Client: My target is the bacterial molecular chaperone DnaK, possibly just one domain of it: MPEASILATCHQRLQDELVQTHNAIAQAEASCGVVELDQSSVGRVSRIDAMQQQALGKATQARLIQRLRKLTAAINRLEANTYGECCDCGADIEAPRLNADPATPFCAECAAERER

The starting binder is a nanobody: QVQLQESGGGLVQPGGSLRLSCAASGLTVPPLTMGWFRQAPGKEREFVAMIRMIDDRTDYADSVKGRFTISRDNGKNTVYLQMDSLKPEDTAVYYCAASYVVPLGSLRLGDVDSWGQGTQVTVSS

In silico complex, binder last:
Amino acid sequence: MPEASILATCHQRLQDELVQTHNAIAQAEASCGVVELDQSSVGRVSRIDAMQQQALGKATQARLIQRLRKLTAAINRLEANTYGECCDCGADIEAPRLNADPATPFCAECAAERER
Amino acid sequence: QVQLQESGGGLVQPGGSLRLSCAASGLTVPPLTMGWFRQAPGKEREFVAMIRMIDDRTDYADSVKGRFTISRDNGKNTVYLQMDSLKPEDTAVYYCAASYVVPLGSLRLGDVDSWGQGTQVTVSS
């Protein structure tokens, strides 16, 4: 069983990334403003580029929101004292996987199964 | 920089109901957790309720479970505290709280980044 100081350290790691992700979402929302319409022929090309940039911004925002939810779920596992257990099979998640991504929910085997 | 404005306090009879609201403004970045604390005269400020803004998970102090309900507006940084079956011991100044911490368990005093000015709730005996 992890000591209370280890749990606090894991919570701090997750919380730090969660704040960074949350800030990035707010910045992406500012970048995805209303597409400005222009009546010139040059504006027609500019409008296509602006719509393409907005679509890329929305895709980035969705990825960040998914990351935020994954981080929050990992905090929930800390609270429930199940952090470090694979959410599919219950086995311990490999330490290198947790070090690379503290929010990872699956061991290497279960992660590979999900990709198939 | 976050400004929290409470409303809805007042005087009610025991068994009555009140609904508090708190609007957060002046935000560059929305809070991750919002909630309510209360402070009776001569006592320490105590946790009442919280809601995590990302996933709507709620938590309540044992003394208010089943009587109080915290909720939020979708897409806004406004939270509500519906207080039913009010008792004289609920008399306190109620403070809105905002935090950038997603806590393990209940929101702690030390985790709060911004406080409202408080709204008085009085339950006459």

How does it sit?

Consultant: All three binding loops lie against target helices. With each chain numbered sequentially, CDR1 residues V29, P30 and L32 gather around target H22. In CDR2, I54 rests on target L68 and T72, R52 and R57 hydrogen-bond to target N76, and R57 forms a salt bridge with target E79. CDR3 uses Y100, V102, L104 and G105 to reach target H11, Q15, L18, I75 and E79. Every structure and binding effect we discuss is computed, not measured.

Client: The first step is G105F. The binder's glycine hydrogen-bonds through its backbone to target E79. What happens?

Consultant: Predicted binding is weaker, so the starting design remains the reference, meaning the best design so far. F105 leans on E79 but loses the backbone bond, apparently a poor trade in this setting.

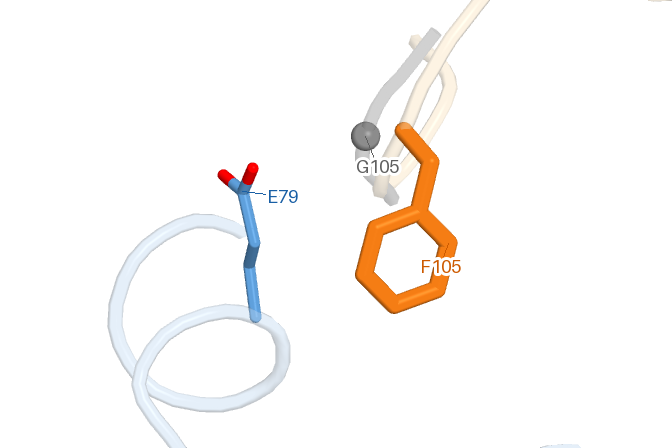
G105F beside target E79, with the old side chain gray, the new one orange and target residues blue. These views use one predicted model apiece and draw its polar contacts as dashes; the text follows the consensus of the predictions, so the two can differ.

Client: What about G105N, at the same glycine bonded to target E79?

Consultant: That swap is predicted to be very damaging. No reliable bound arrangement emerges, so contacts cannot explain it. The loop may accommodate asparagine poorly here.

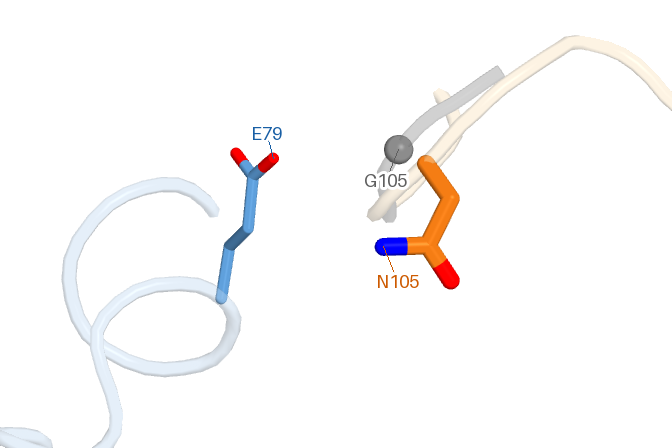
G105N, shown with target E79.

Client: Next is P31T/I54D. Binder P31 has no steady contact, while I54 lies against target L68 and T72.

Consultant: Predicted binding is much weaker, and the binder cannot be placed with confidence. Burying a charged aspartate against leucine could be costly, and losing proline could loosen CDR1, but the two effects cannot be separated.

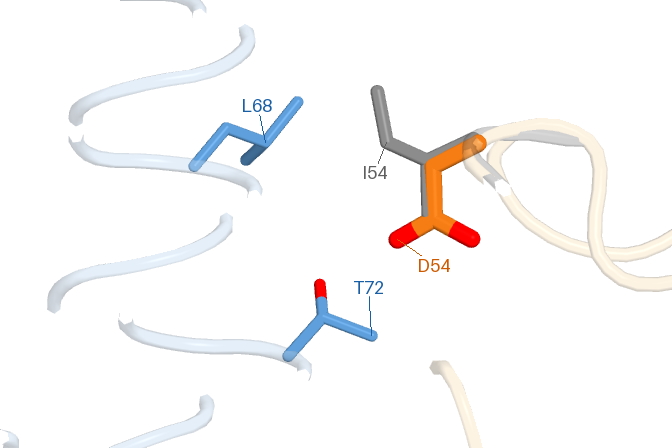
I54D with target L68 and T72, the variant laid onto the earlier design's pose.

Client: And T28N/Y100F? Binder T28 grazes target A26, and Y100 makes a backbone hydrogen bond to target Q15.

Consultant: The pair is predicted to be advantageous and becomes the reference. N28 still only brushes A26, while F100 keeps the Q15 bond and also settles against target H22. That ring contact may explain the gain, though neither swap is tested alone.

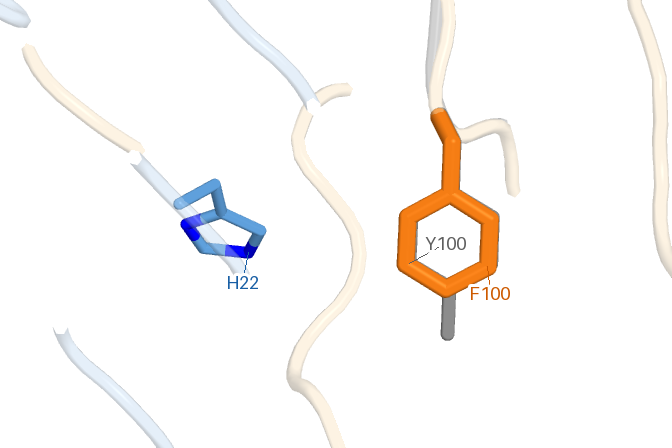
Y100F next to target H22.

Client: On that background, what does G105F do? The glycine still has its backbone bond to target E79.

Consultant: It is predicted to be tolerated, with binding about unchanged, and is not carried forward. F105 again exchanges the bond for side-chain contact with E79, and binder L104 stops resting on that glutamate. The contacts do not explain why the swap costs less this time.

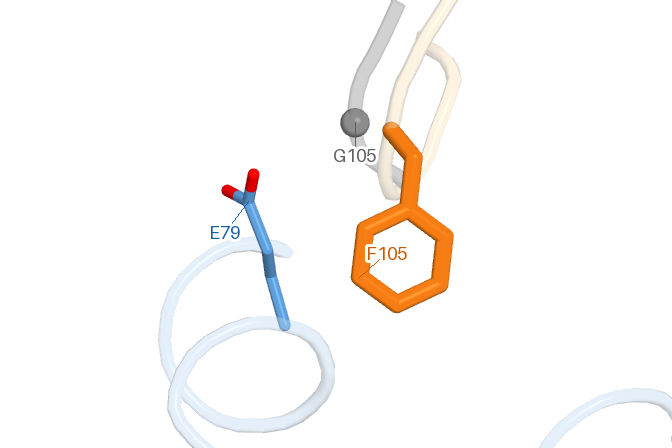
G105F in the T28N/Y100F background, with target E79.

Client: Then V29W, in CDR1, where the valine currently touches target H22 and A26?

Consultant: Predicted binding is stronger, and W29 joins the reference. It gives up H22 but spans target I25, A26, Q61 and I65. Binder N28 also gains contact with target E29, and binder I54 with target R69. The broad indole ring probably covers a largely nonpolar patch that valine is too small to reach across.

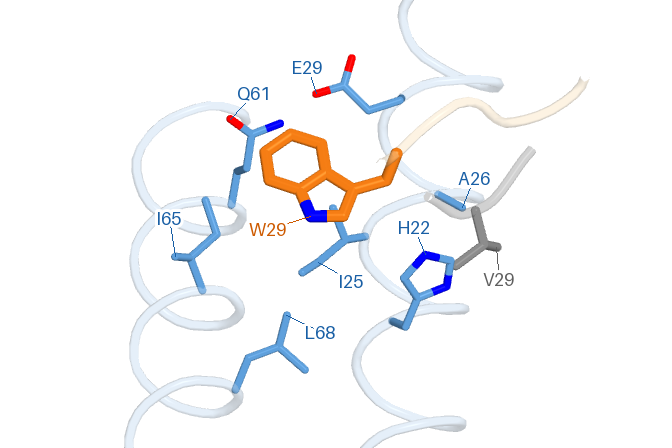
V29W among target H22, I25, A26, E29, Q61, I65 and L68, the old binder laid onto the new pose.

Client: How about P103R/G105F in CDR3? P103 only skims target H11 and I75, and G105 bonds to target E79 through its backbone.

Consultant: Together they strengthen predicted binding, and both enter the reference. R103 lies along E79 and forms a salt bridge with it, while F105 touches E79 and retains the backbone bond. Binder L104 adds its own backbone bond to E79 and contact with target N76. In exchange, binder R57 loses its links to N76 and E79, and F100 its bond to target Q15. CDR3 seems to take over the glutamate from CDR2. Since G105F alone brought no gain earlier, arginine is a plausible driver, but the swaps may depend on each other.

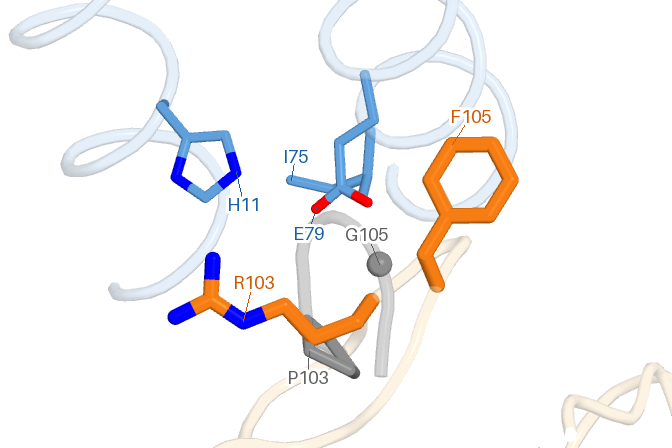
P103R/G105F with target H11, I75 and E79.

Client: The next step is L32I/R52M. Binder L32 sits against target L18, H22 and L68, and R52 hydrogen-bonds to target N76.

Consultant: This is predicted to be severely damaging, leaving no dependable model of the complex. Methionine cannot reproduce arginine's hydrogen bonding, and isoleucine branches nearer the backbone, which may spoil the fit. Either could be responsible.

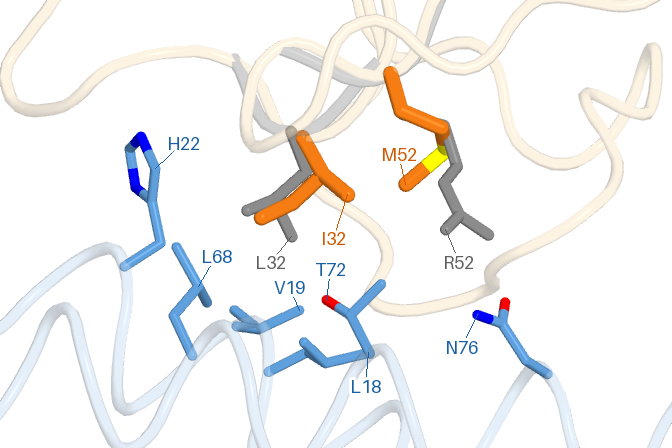
L32I/R52M with target L18, V19, H22, L68, T72 and N76, the variant laid onto the earlier design's pose.

Client: What about N28S? The binder's asparagine rests against target A26 and E29.

Consultant: Predicted binding is far weaker, so N28 stays. Serine keeps contact with E29 and even hydrogen-bonds to the backbone of A26, so the contacts do not account for the drop. An extra hydrogen bond is no guarantee of improvement.

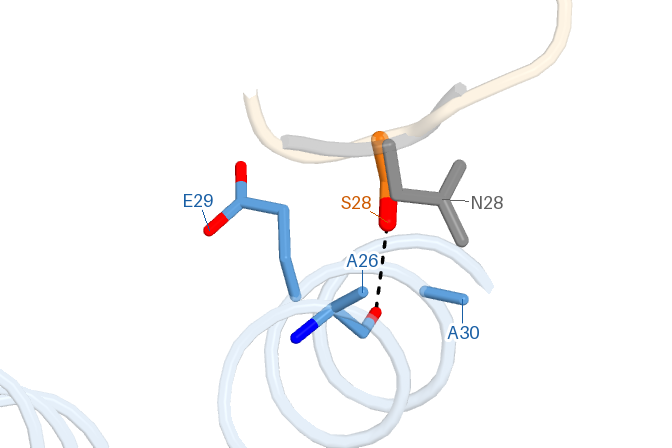
N28S near target A26, E29 and A30.

Client: And W29S/F100T? In the reference, W29 covers target I25, A26 and I65, while F100 meets target H22.

Consultant: The prediction is much weaker binding. S29 hydrogen-bonds to target N23, and T100 hardly reaches target Q15 and V19. Binder N28, L32 and I54 also lose their respective contacts with target A26, L68 and R69. Replacing two aromatic rings with small polar groups probably removes packing that seats the wider interface.

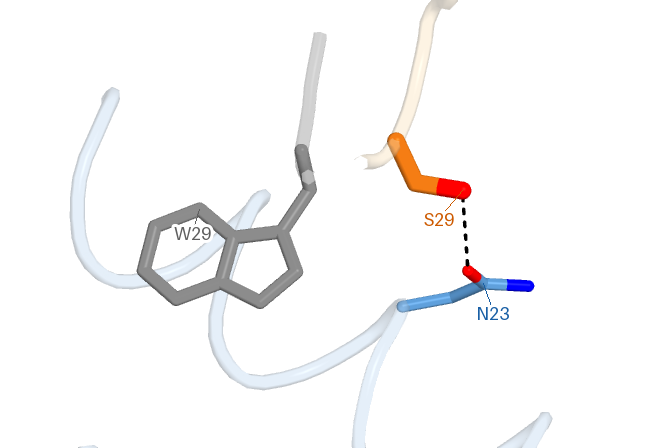
W29S with target N23, the old binder laid onto the new pose.

Client: What does L104R do? That binder leucine contacts target N76 and E79, with a backbone bond to E79.

Consultant: It is predicted to be highly damaging, and the binder's placement becomes uncertain. A nearby glutamate does not automatically make arginine suitable. With R103 next door, a second long, positive side chain may crowd the site or repel its neighbor.

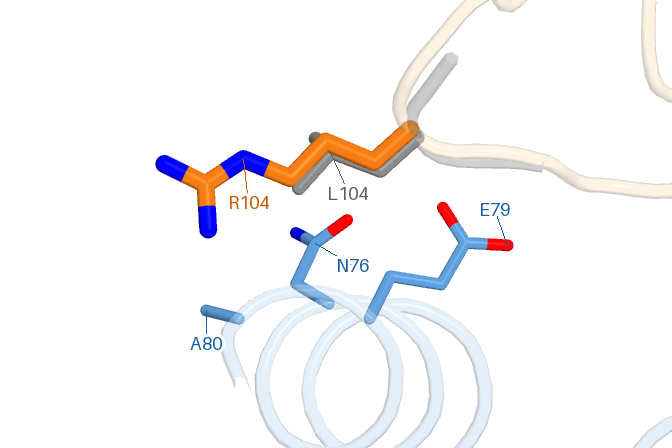
L104R with target N76, E79 and A80.

Client: Then R103G, at the binder arginine that lies along target E79 and forms a salt bridge with it?

Consultant: Predicted binding weakens sharply, with no trustworthy pose to inspect. Glycine removes both the charge and the side-chain packing, and may also make CDR3 too flexible.

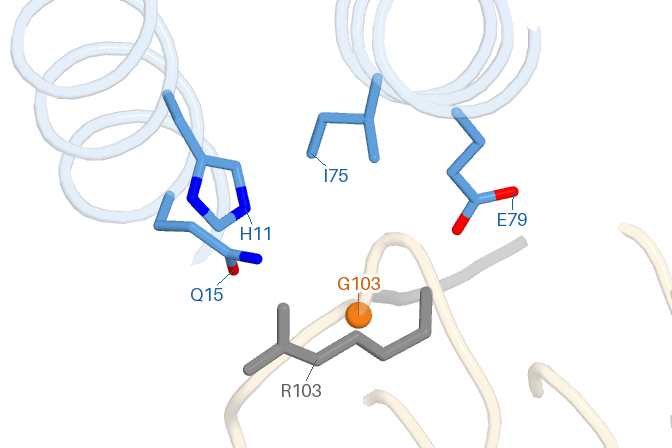
R103G among target H11, Q15, I75 and E79.

Client: Back in CDR1, how does N28I fare, given the asparagine's contacts with target A26 and E29?

Consultant: Binding is predicted to be much weaker. I28 only grazes A26, binder W29 loses target I25 and I65, and binder L32 loses target L68. Taken with the serine result, this suggests that asparagine's particular size and polarity suit this spot.

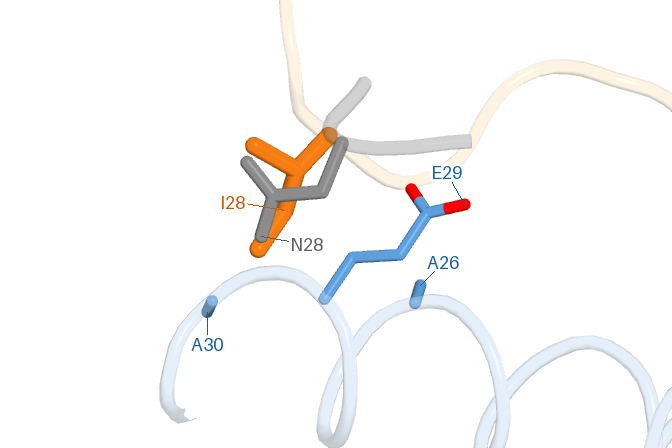
N28I beside target A26, E29 and A30.

Client: Next is W29V/P31G. Binder W29 lies across target I25, A26 and I65, and P31 just brushes target H22.

Consultant: The pair is predicted to be very damaging, and no convincing bound structure results. Valine reverses the earlier tryptophan swap, while glycine may relax a loop that proline holds in shape. How much each contributes is unknown.

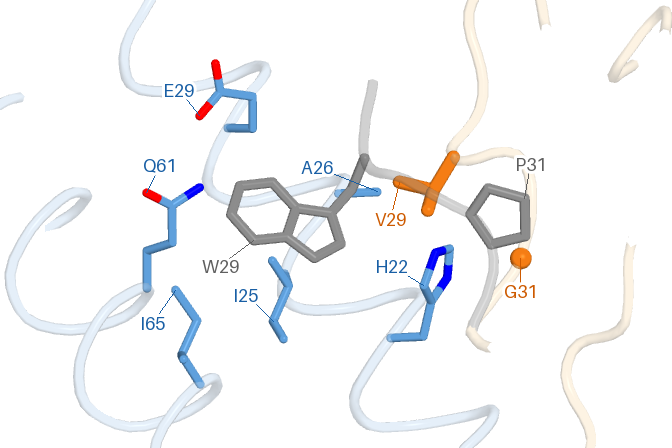
W29V/P31G with target H22, I25, A26, E29, Q61 and I65, the variant laid onto the earlier design's pose.

Client: And W29V/F100L? That changes the same tryptophan, along with the binder phenylalanine resting on target H22.

Consultant: Predicted binding is weaker, and the reference stands. V29 touches target H22 and N23, L100 meets target V19, and binder P30 gains packing against H22. Binder N28 loses target A26, and L32 loses target L68. These smaller nonpolar residues may preserve enough contact to explain a milder loss than with W29S/F100T.

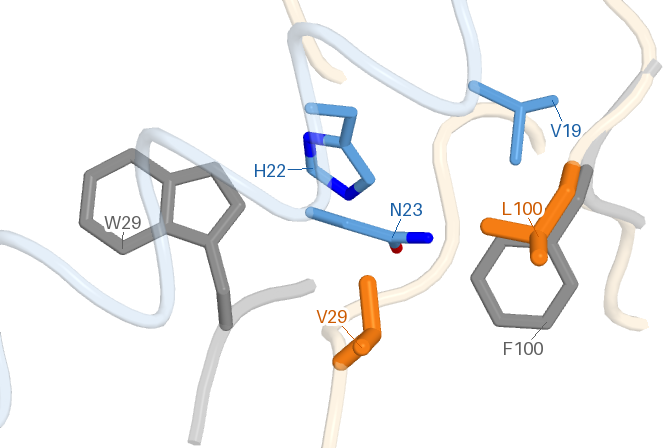
W29V/F100L with target V19, H22 and N23, the old binder laid onto the new pose.

Client: What about R103L, again at the binder arginine paired with target E79?

Consultant: Much weaker binding is predicted, without a reliable placement. Leucine offers bulk but no charge and, like glycine, cannot stand in for arginine. That points to the salt bridge, or arginine's reach, as important in this design.

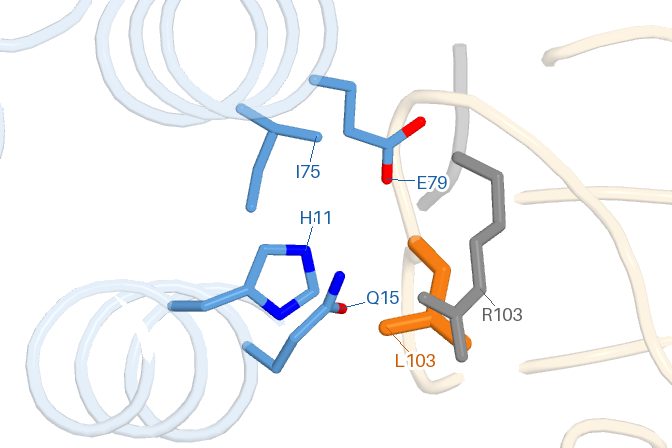
R103L with target H11, Q15, I75 and E79, the variant laid onto the earlier design's pose.

Client: And P30N/F100I? Both binder residues meet target H22, P30 through a backbone hydrogen bond and F100 through packing.

Consultant: This step is predicted to be severely damaging, and the new contacts cannot be read with confidence. Losing proline may displace the bonding backbone, and isoleucine lacks a flat ring to set against histidine. Neither explanation is isolated.

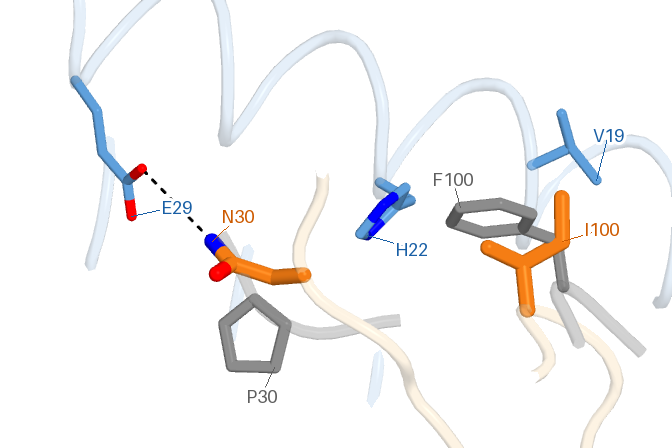
P30N/F100I with target V19, H22 and E29.

Client: Which design comes out best overall?

Consultant: The one carrying T28N/V29W/Y100F/P103R/G105F. Its predicted binding is much stronger than the starting design's, and its interface is modelled with confidence.

Its sequence is: QVQLQESGGGLVQPGGSLRLSCAASGLNWPPLTMGWFRQAPGKEREFVAMIRMIDDRTDYADSVKGRFTISRDNGKNTVYLQMDSLKPEDTAVYYCAASFVVRLFSLRLGDVDSWGQGTQVTVSS

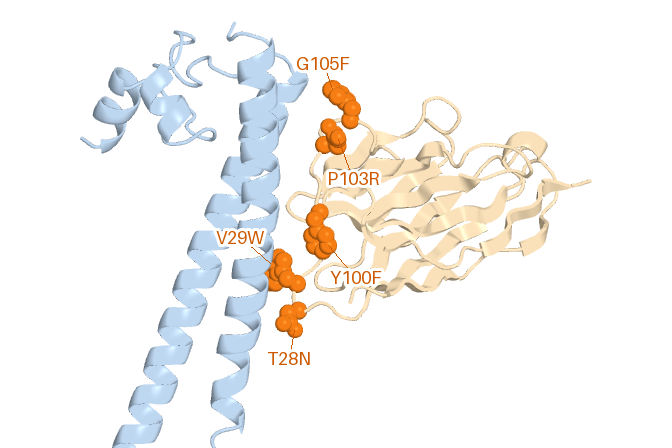
The whole final complex, with the target pale blue, the binder pale orange and the side chains that differ from the start as orange spheres.

Client: So what does this target want from a binder?

Consultant: The predictions favor broad nonpolar coverage of the helices, together with a well-placed positive charge at target E79. That means a large aromatic at binder position 29, over target I25, A26 and I65, and arginine at 103 for the salt bridge. Beside it, leucine at 104 packs against the target and bonds to E79 through its backbone. F105 does likewise, but is favored only in company with R103. At 28, asparagine is preferred to serine or isoleucine.

With less certainty, because the evidence comes from paired swaps, the predictions favor keeping binder P30, L32 and F100 around target H22, proline at 31, nonpolar I54 against target L68, and R52 bonded to target N76. They argue against shrinking the aromatics at 29 and 100 together, removing the charge at 103, adding a second arginine at 104, or placing asparagine at 105.